# A minibinder against the ribonuclease P protein component

The starting design was an 81-residue minibinder that set two helices and the loop between them against the ribonuclease P protein component of Ureaplasma urealyticum serovar 10. All structures and binding effects here were computed, and none was measured experimentally.

Target sequence: MANFISLKRNEDILNIIKKQQKIHSNHIVVYFCETNLKKVRLAISISKKKFKLATQRNRIRRLIKAWFIAANVLVESYDIVVLVKPSFIDGSFVLNCDNIKKILQTIISKHKQNKINK

Starting design: SRERRRALRELEEEQRAFASMVDFLAMFEAYGGPPNAPDGMSDEEEDAAARRFVRALEAAIRESAARVPRLQELVHVILPP

A model of the two together, with the target as the first chain:
Amino acid sequence: MANFISLKRNEDILNIIKKQQKIHSNHIVVYFCETNLKKVRLAISISKKKFKLATQRNRIRRLIKAWFIAANVLVESYDIVVLVKPSFIDGSFVLNCDNIKKILQTIISKHKQNKINK
Amino acid sequence: SRERRRALRELEEEQRAFASMVDFLAMFEAYGGPPNAPDGMSDEEEDAAARRFVRALEAAIRESAARVPRLQELVHVILPP
């Protein structure tokens, strides 16, 4: 079963942002930081200005959570903040999913390299 | 000189952390909402969470700037009084 929870504390979120480990794409920015918690903690930032319906924002959150689960990131110890750009709505769901998958693979690859370089 | 290079790297790291937080604040003001909003949060709850996050981010920016004198003058431009 997935070891997946939400990031709730602002201090924890700010610590991730300070580390400057991020991946930019056309539609999202993913900030990440390795931990030793043996679970993935996730926070998702979505603008009310651009995504005005709460149901729309909740659907995007569920989509992003599903991709983290499907990519098996949950076996890694990472804190992750996803910032959803307004252009996410303009992209197709298939392309947005492919972009998220590529970003998750990059994070997984960096995790393996960090263990080798230790 | 070894200690001097270490101090320069630490200063550079602090400057980059400051820049990262300022960049995030700009993106948050343009694009973001509270990153710790659970499913089903009301609009009023989201707004309150966003205000708490912005205050925490601004406090972190001020704290970072306090450790690097050059950054202190930028705080007056970036953040409200």
């Amino acid at each position: 079963m997935a070891n997946f929870i939400s990031l709730k504390r602002n201090e924890d979120i700010l610590n991730i942002i300070k580390k400057q480990q991020k991946i930019h794409s056309n539609h999202i920015v993913v900030y990440f930081c390795e931990t030793n918690l043996k679970k993935v903690r996730l926070a998702i930032s979505i603008s009310k200005k651009k995504f005005k319906l709460a149901t729309q924002r909740n659907r995007i959150r569920r989509l992003i959570k599903a991709w983290f689960i499907a990519a098996n990131v949950l076996v890694e110890s990472y804190d992750i903040v996803v910032l959803v750009k307004p252009s996410f709505i303009d992209g197709s769901f298939v392309l947005n999913c492919d972009n998220i998958k590529k970003i998750l693979q990059t994070i997984i690859s960096k995790h393996k390299q960090n263990k080798i370089n230790k | 000189s070894r200690e001097r290079r270490r101090a320069l790297r630490e200063l550079e790291e602090e400057q980059r952390a400051f820049a990262s937080m300022v960049d995030f604040l700009a993106m948050f003001e343009a694009y973001g909402g509270p990153p710790n909003a659970p499913d089903g949060m009301s609009d009023e709850e989201e707004d309150a969470a966003a205000r708490r996050f912005v205050r925490a981010l601004e406090a972190a920016i001020r704290e970072s700037a306090a450790r690097v004198p050059r950054l202190q003058e930028l705080v007056h431009v970036i953040l409200p009084p």

The binder's first helix lay along target I17, K18 and Q20, and its loop formed backbone hydrogen bonds with the target stretch from I44 to S47. The second helix rested F53 and L57 on target L14, while its acidic D43, E46 and D47 faced target K48, R57 and R61. Each mutant was made from the current lead, initially this design, and every replacement was in the binder.

## The loop and its flanking helices

The mutant with G33S and N36E ranked worse than the starting design. Serine still hydrogen-bonded to target I46, but without glycine's backbone-to-backbone pairing. Glutamate, lacking asparagine's amide donor, lost the hydrogen bonds to target K8 and N10, as well as contact with I13. Either loop change could have been responsible.

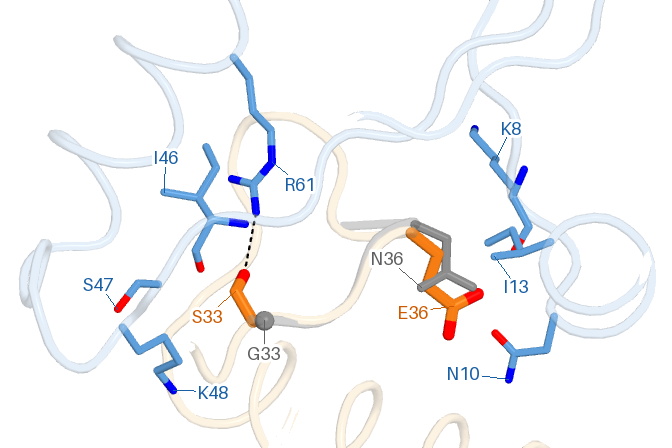
N36E and G33S near target K8, N10, I13 and I46, with old side chains in gray, new ones in orange and target residues in blue. Here and below, any dashes link polar atoms that lie close in one sampled model; the text follows the consensus of the predictions, so the two can differ.

P35V with F53R gave a poorer predicted binder. Valine lost the loop's backbone bond to target I44 and touched A43 and S45 instead of I13. On the second helix, arginine hydrogen-bonded to target K8 and N10 but left L14, possibly a poor trade for phenylalanine's nonpolar contact.

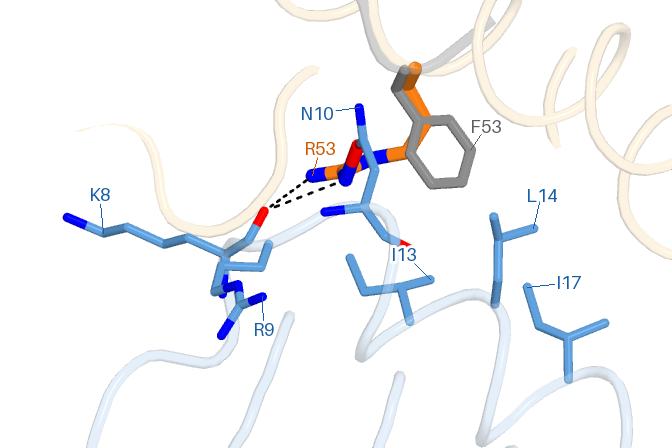
F53R beside target K8, N10, I13 and L14.

Y31M with E46M left predicted affinity about the same. In the loop, M31 lay against target L83, K85 and P86 but lost the bonds to S47. On the second helix, M46 leaned on target R57 in place of salt bridges to R57 and R61, suggesting that those bridges were dispensable.

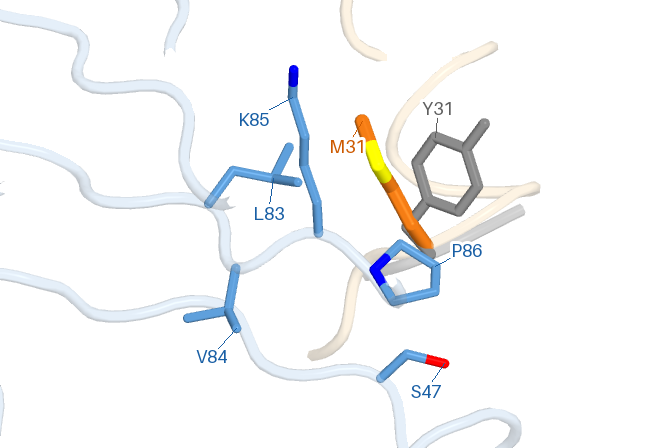
Y31M near target S47, L83, K85 and P86.

The G40Y and R52Y mutant ranked about level with the current lead. Loop G40 had only grazed target N58, as had second-helix R52 at target N10. The tyrosines made fuller contact with those asparagines, while binder N36 slipped off target I13.

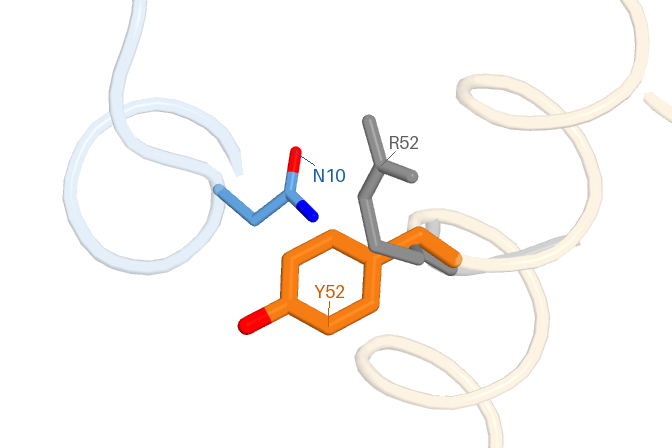
R52Y beside target N10.

D43T and A56V, both on the second helix, made little difference to the ranking. Neutral threonine gave up the salt bridges to target K48 and R57. The larger valine reached target N10, and binder F53 lost contact with target L14. Gains and losses may have offset each other.

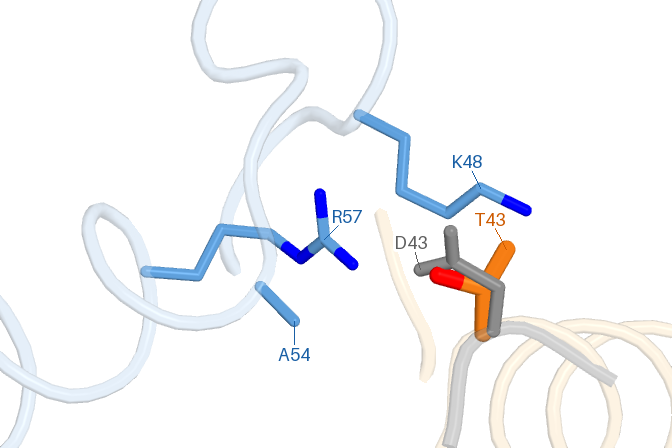
D43T near target K48, A54 and R57.

With A17N and G33Y, predicted affinity decreased. On the first helix, N17 touched target K18 as alanine had. Y33 lost the backbone bond to target I46, and binder N36 let go of target N10 and I13. Glycine allows backbone shapes that other residues resist, which this loop may have needed.

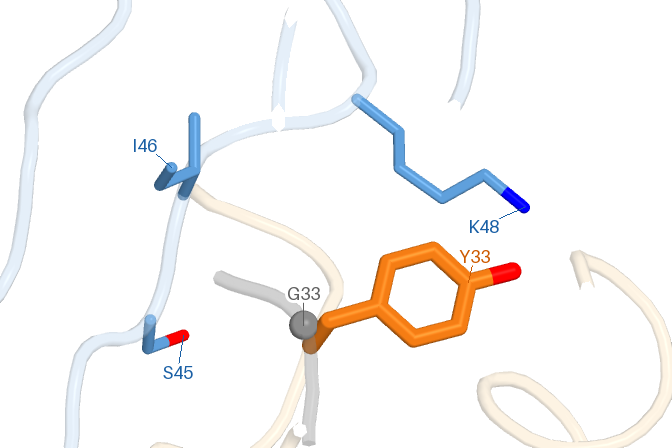
G33Y near target S45, I46 and K48.

## The first helix and the target's strands

D23L with Y31M ranked worse. First-helix position 23 stayed on the fringe of target K22, though leucine removed a complementary charge. M31 kept the backbone bonds to target S47 but left L83, which binder M27 now touched. These contacts did not clearly explain the decline.

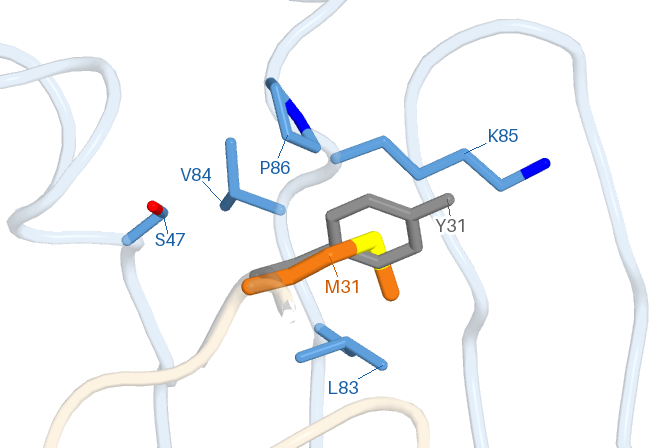
Y31M among target S47, L83 and P86.

A19M and S20Y, on the first helix, made a poorer predicted binder. Position 19 had no lasting target contact in either form. The small S20 had hydrogen-bonded to the backbone of target I17, whereas tyrosine kept only the contact with Q20. That loss may have outweighed new bonds elsewhere to target Q20 and R61.

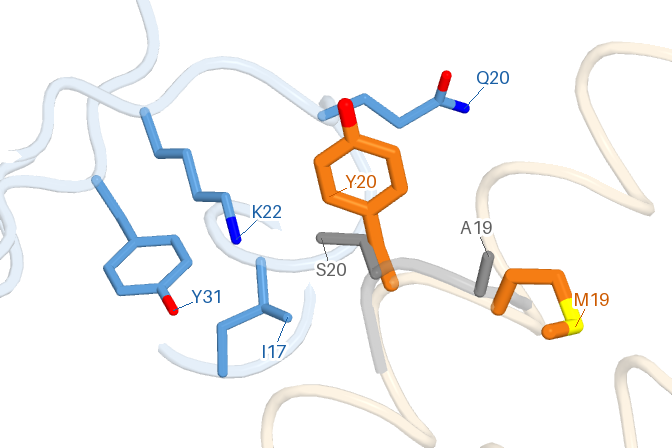
S20Y and A19M with target I17, Q20 and K22.

Predicted affinity decreased with the loop replacements P34V and N36D. Valine, like proline, only skirted the target. D36 abandoned target K8, N10 and I13 for S6, A43 and a salt bridge with K65, and took over binder P35's backbone bond to target I44. The loop appeared to have shifted register.

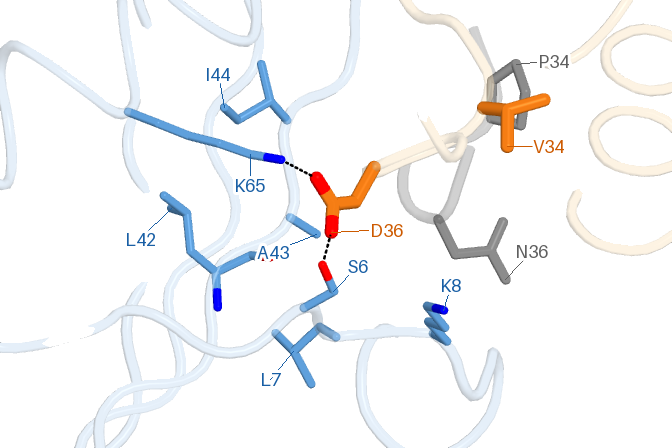
N36D and P34V near target S6, A43, I44 and K65.

The F24V and E46V mutant ranked worse. On the first helix, V24 still touched target I17 and Y31 but fell short of L83. V46 kept contact with target K48 but lost the salt bridges, and binder N36 lost its bonds to target K8 and N10. The shorter side chains may have filled the interface less well.

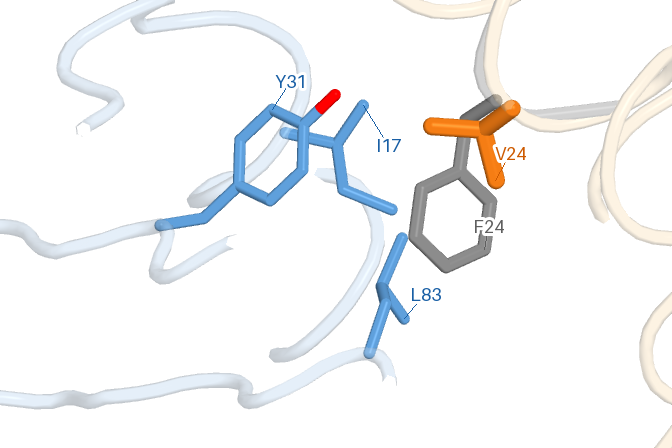
F24V against the target's I17, Y31 and L83.

G33S with E46F produced a poorer predicted binder. Serine again lost the backbone pairing with target I46, while phenylalanine traded salt bridges for contact with target R57. Each mutant lacking G33 had lost that pairing and declined, pointing to the glycine replacement as the likelier cause.

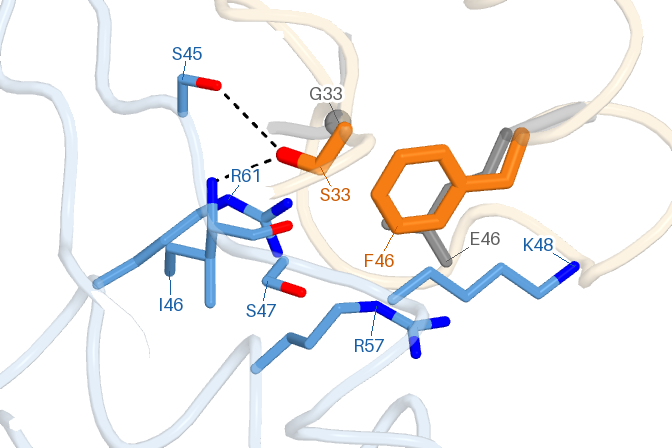
G33S and E46F near target S45, I46, R57 and R61.

With F18Y and E29L, predicted affinity increased, and both first-helix replacements were carried forward in the current lead. Position 18 made no persistent target contact, and leucine kept glutamate's backbone bond to target K49. The only addition brought binder R67 near the like-charged target K18, so the contacts did not explain the gain.

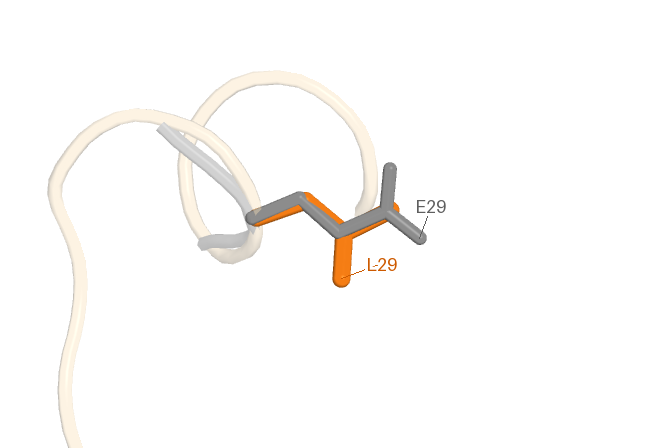
E29L, with no target residue close enough to be drawn.

## The second helix and the approach to the loop

E46K with F53Y ranked far worse than the current lead. The mutant could not be placed reliably on the target, leaving its contacts unknown. Lysine put a positive charge where glutamate had paired with target R57 and R61, so repulsion was plausible, but the tyrosine could also have been responsible.

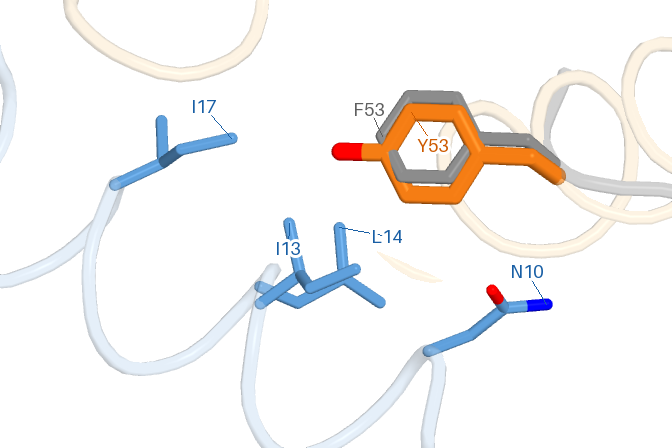
F53Y with target N10, I13, L14 and I17.

E13A with F53Y was a far poorer predicted binder. Binder position 13, on the first helix, had no regular target contact before or after. Y53 kept target N10 and I13 but lost L14. Its added hydroxyl probably suited this largely nonpolar patch badly, although an indirect effect of E13A remained possible.

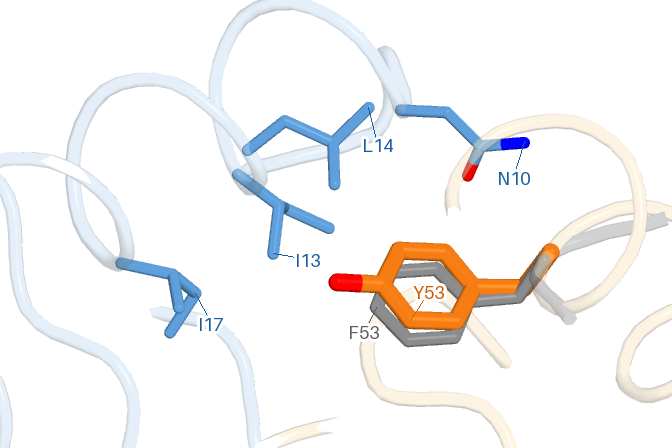
F53Y beside target N10, I13 and L14.

L29A with N36L left the ranking essentially unchanged. A29 lost the backbone bond to target K49. L36 left target K8, N10 and I13, touched R61, and took over the backbone bond to I44. Neither asparagine's bonds nor the original loop register therefore seemed essential.

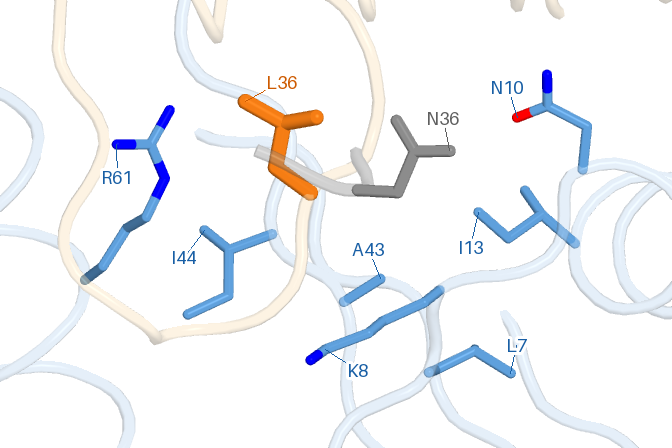
N36L among target K8, N10, I44 and R61.

D39S and F53S together decreased predicted affinity. S39 removed a loop charge loosely associated with target R61, R62 and K65. S53 hydrogen-bonded to target N10 but no longer covered I13 and L14, again suggesting that this patch favored a large nonpolar side chain.

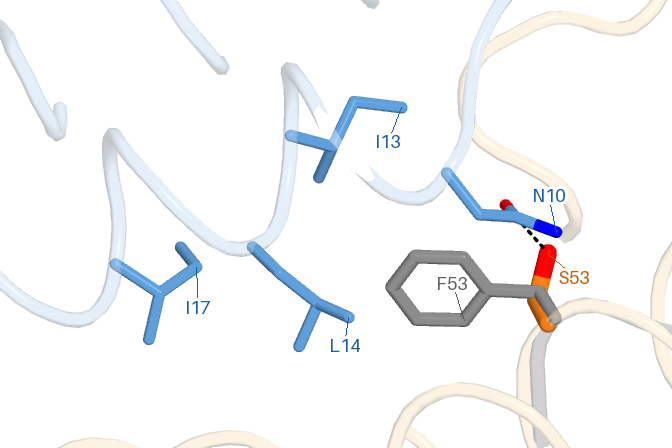
F53S near target N10, I13 and L14.

The L29F and G32L mutant ranked far worse, and its position on the target was too uncertain to assign contacts. G32 had sat just off target S45, I46 and S47. Leucine may have crowded or reshaped the loop there, but its effect could not be separated from that of L29F.

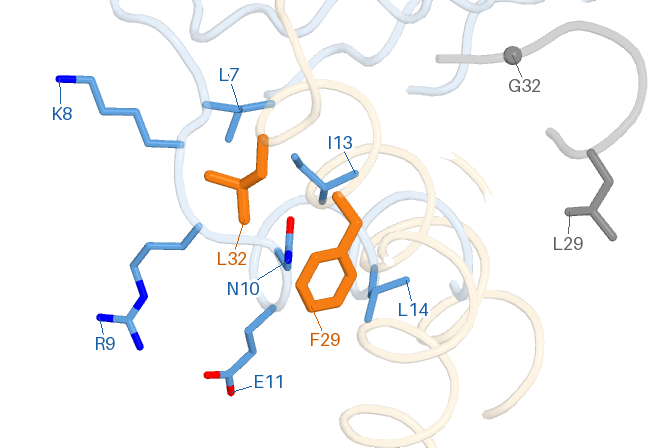
G32L and L29F laid onto the earlier design's pose, with target K8, N10, I13 and L14.

Predicted affinity held about steady with L29A and R52L. Alanine kept the bond to target K49, which was made through the binder's backbone. Leucine, like arginine before it, only brushed target N10, consistent with a peripheral position.

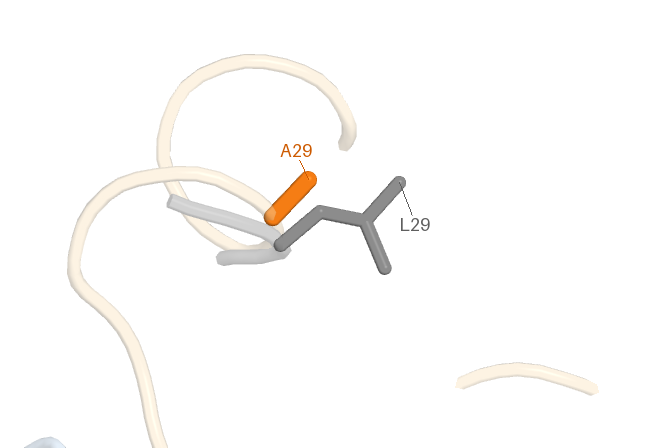
L29A, with no target residue near enough to appear.

P38F with E46F gave a better predicted binder, which became the current lead. F38 came just within reach of target N58 and R61, where proline had made no stable contact. F46 gave up its salt bridges to lie against target K48 and R57, whose long side chains can accommodate an aromatic ring. Binder D39 now paired with target R61, and binder M27 replaced F24 against target L83. Since E46F had ranked worse alongside G33S and P38F was never tried alone, the credit belonged to the pair.

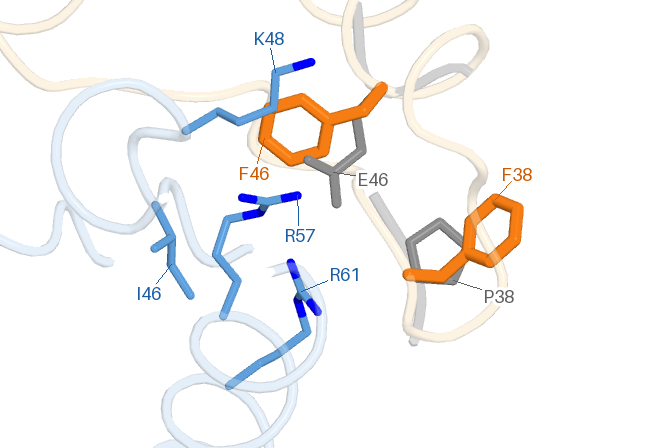
E46F and P38F near target I46, K48, R57 and R61.

## The whole interface

The best design carried F18Y, E29L, P38F and E46F. It ranked far better than the start, and its interface was predicted with confidence.

Final design: SRERRRALRELEEEQRAYASMVDFLAMFLAYGGPPNAFDGMSDEEFDAAARRFVRALEAAIRESAARVPRLQELVHVILPP

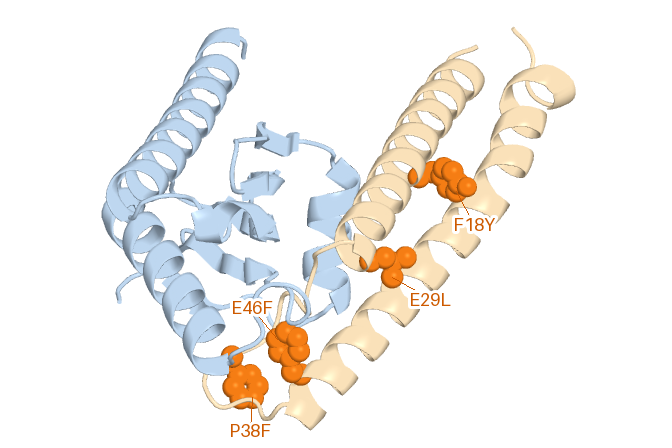
The final complex, with the target in pale blue, the binder in pale orange and side chains that differ from the start as orange spheres.

Because replacements came in pairs, preferences at single positions remained inferences. The predictions favored phenylalanine at binder position 53, covering target N10, I13 and L14 with nonpolar L57 alongside. On the first helix they favored a small hydrogen-bonding S20 and a bulky F24 against target I17, plus Y18 with L29 for reasons the contacts left open. In the loop they favored glycine at 32 and 33 and proline at 35, along the backbone from target I44 to S47.

Facing the target's basic K48, R57, R61 and R62, the favored design combined acidic D39, D43 and D47 with aromatic F38 and F46, although D43 appeared replaceable. Binder position 52 tolerated variety, and position 36 accepted leucine as well as asparagine. The predictions argued against polar or charged residues at 53, side chains at 32 or 33, acids at 36, bulk at 20, a smaller residue at 24 and a positive charge at 46.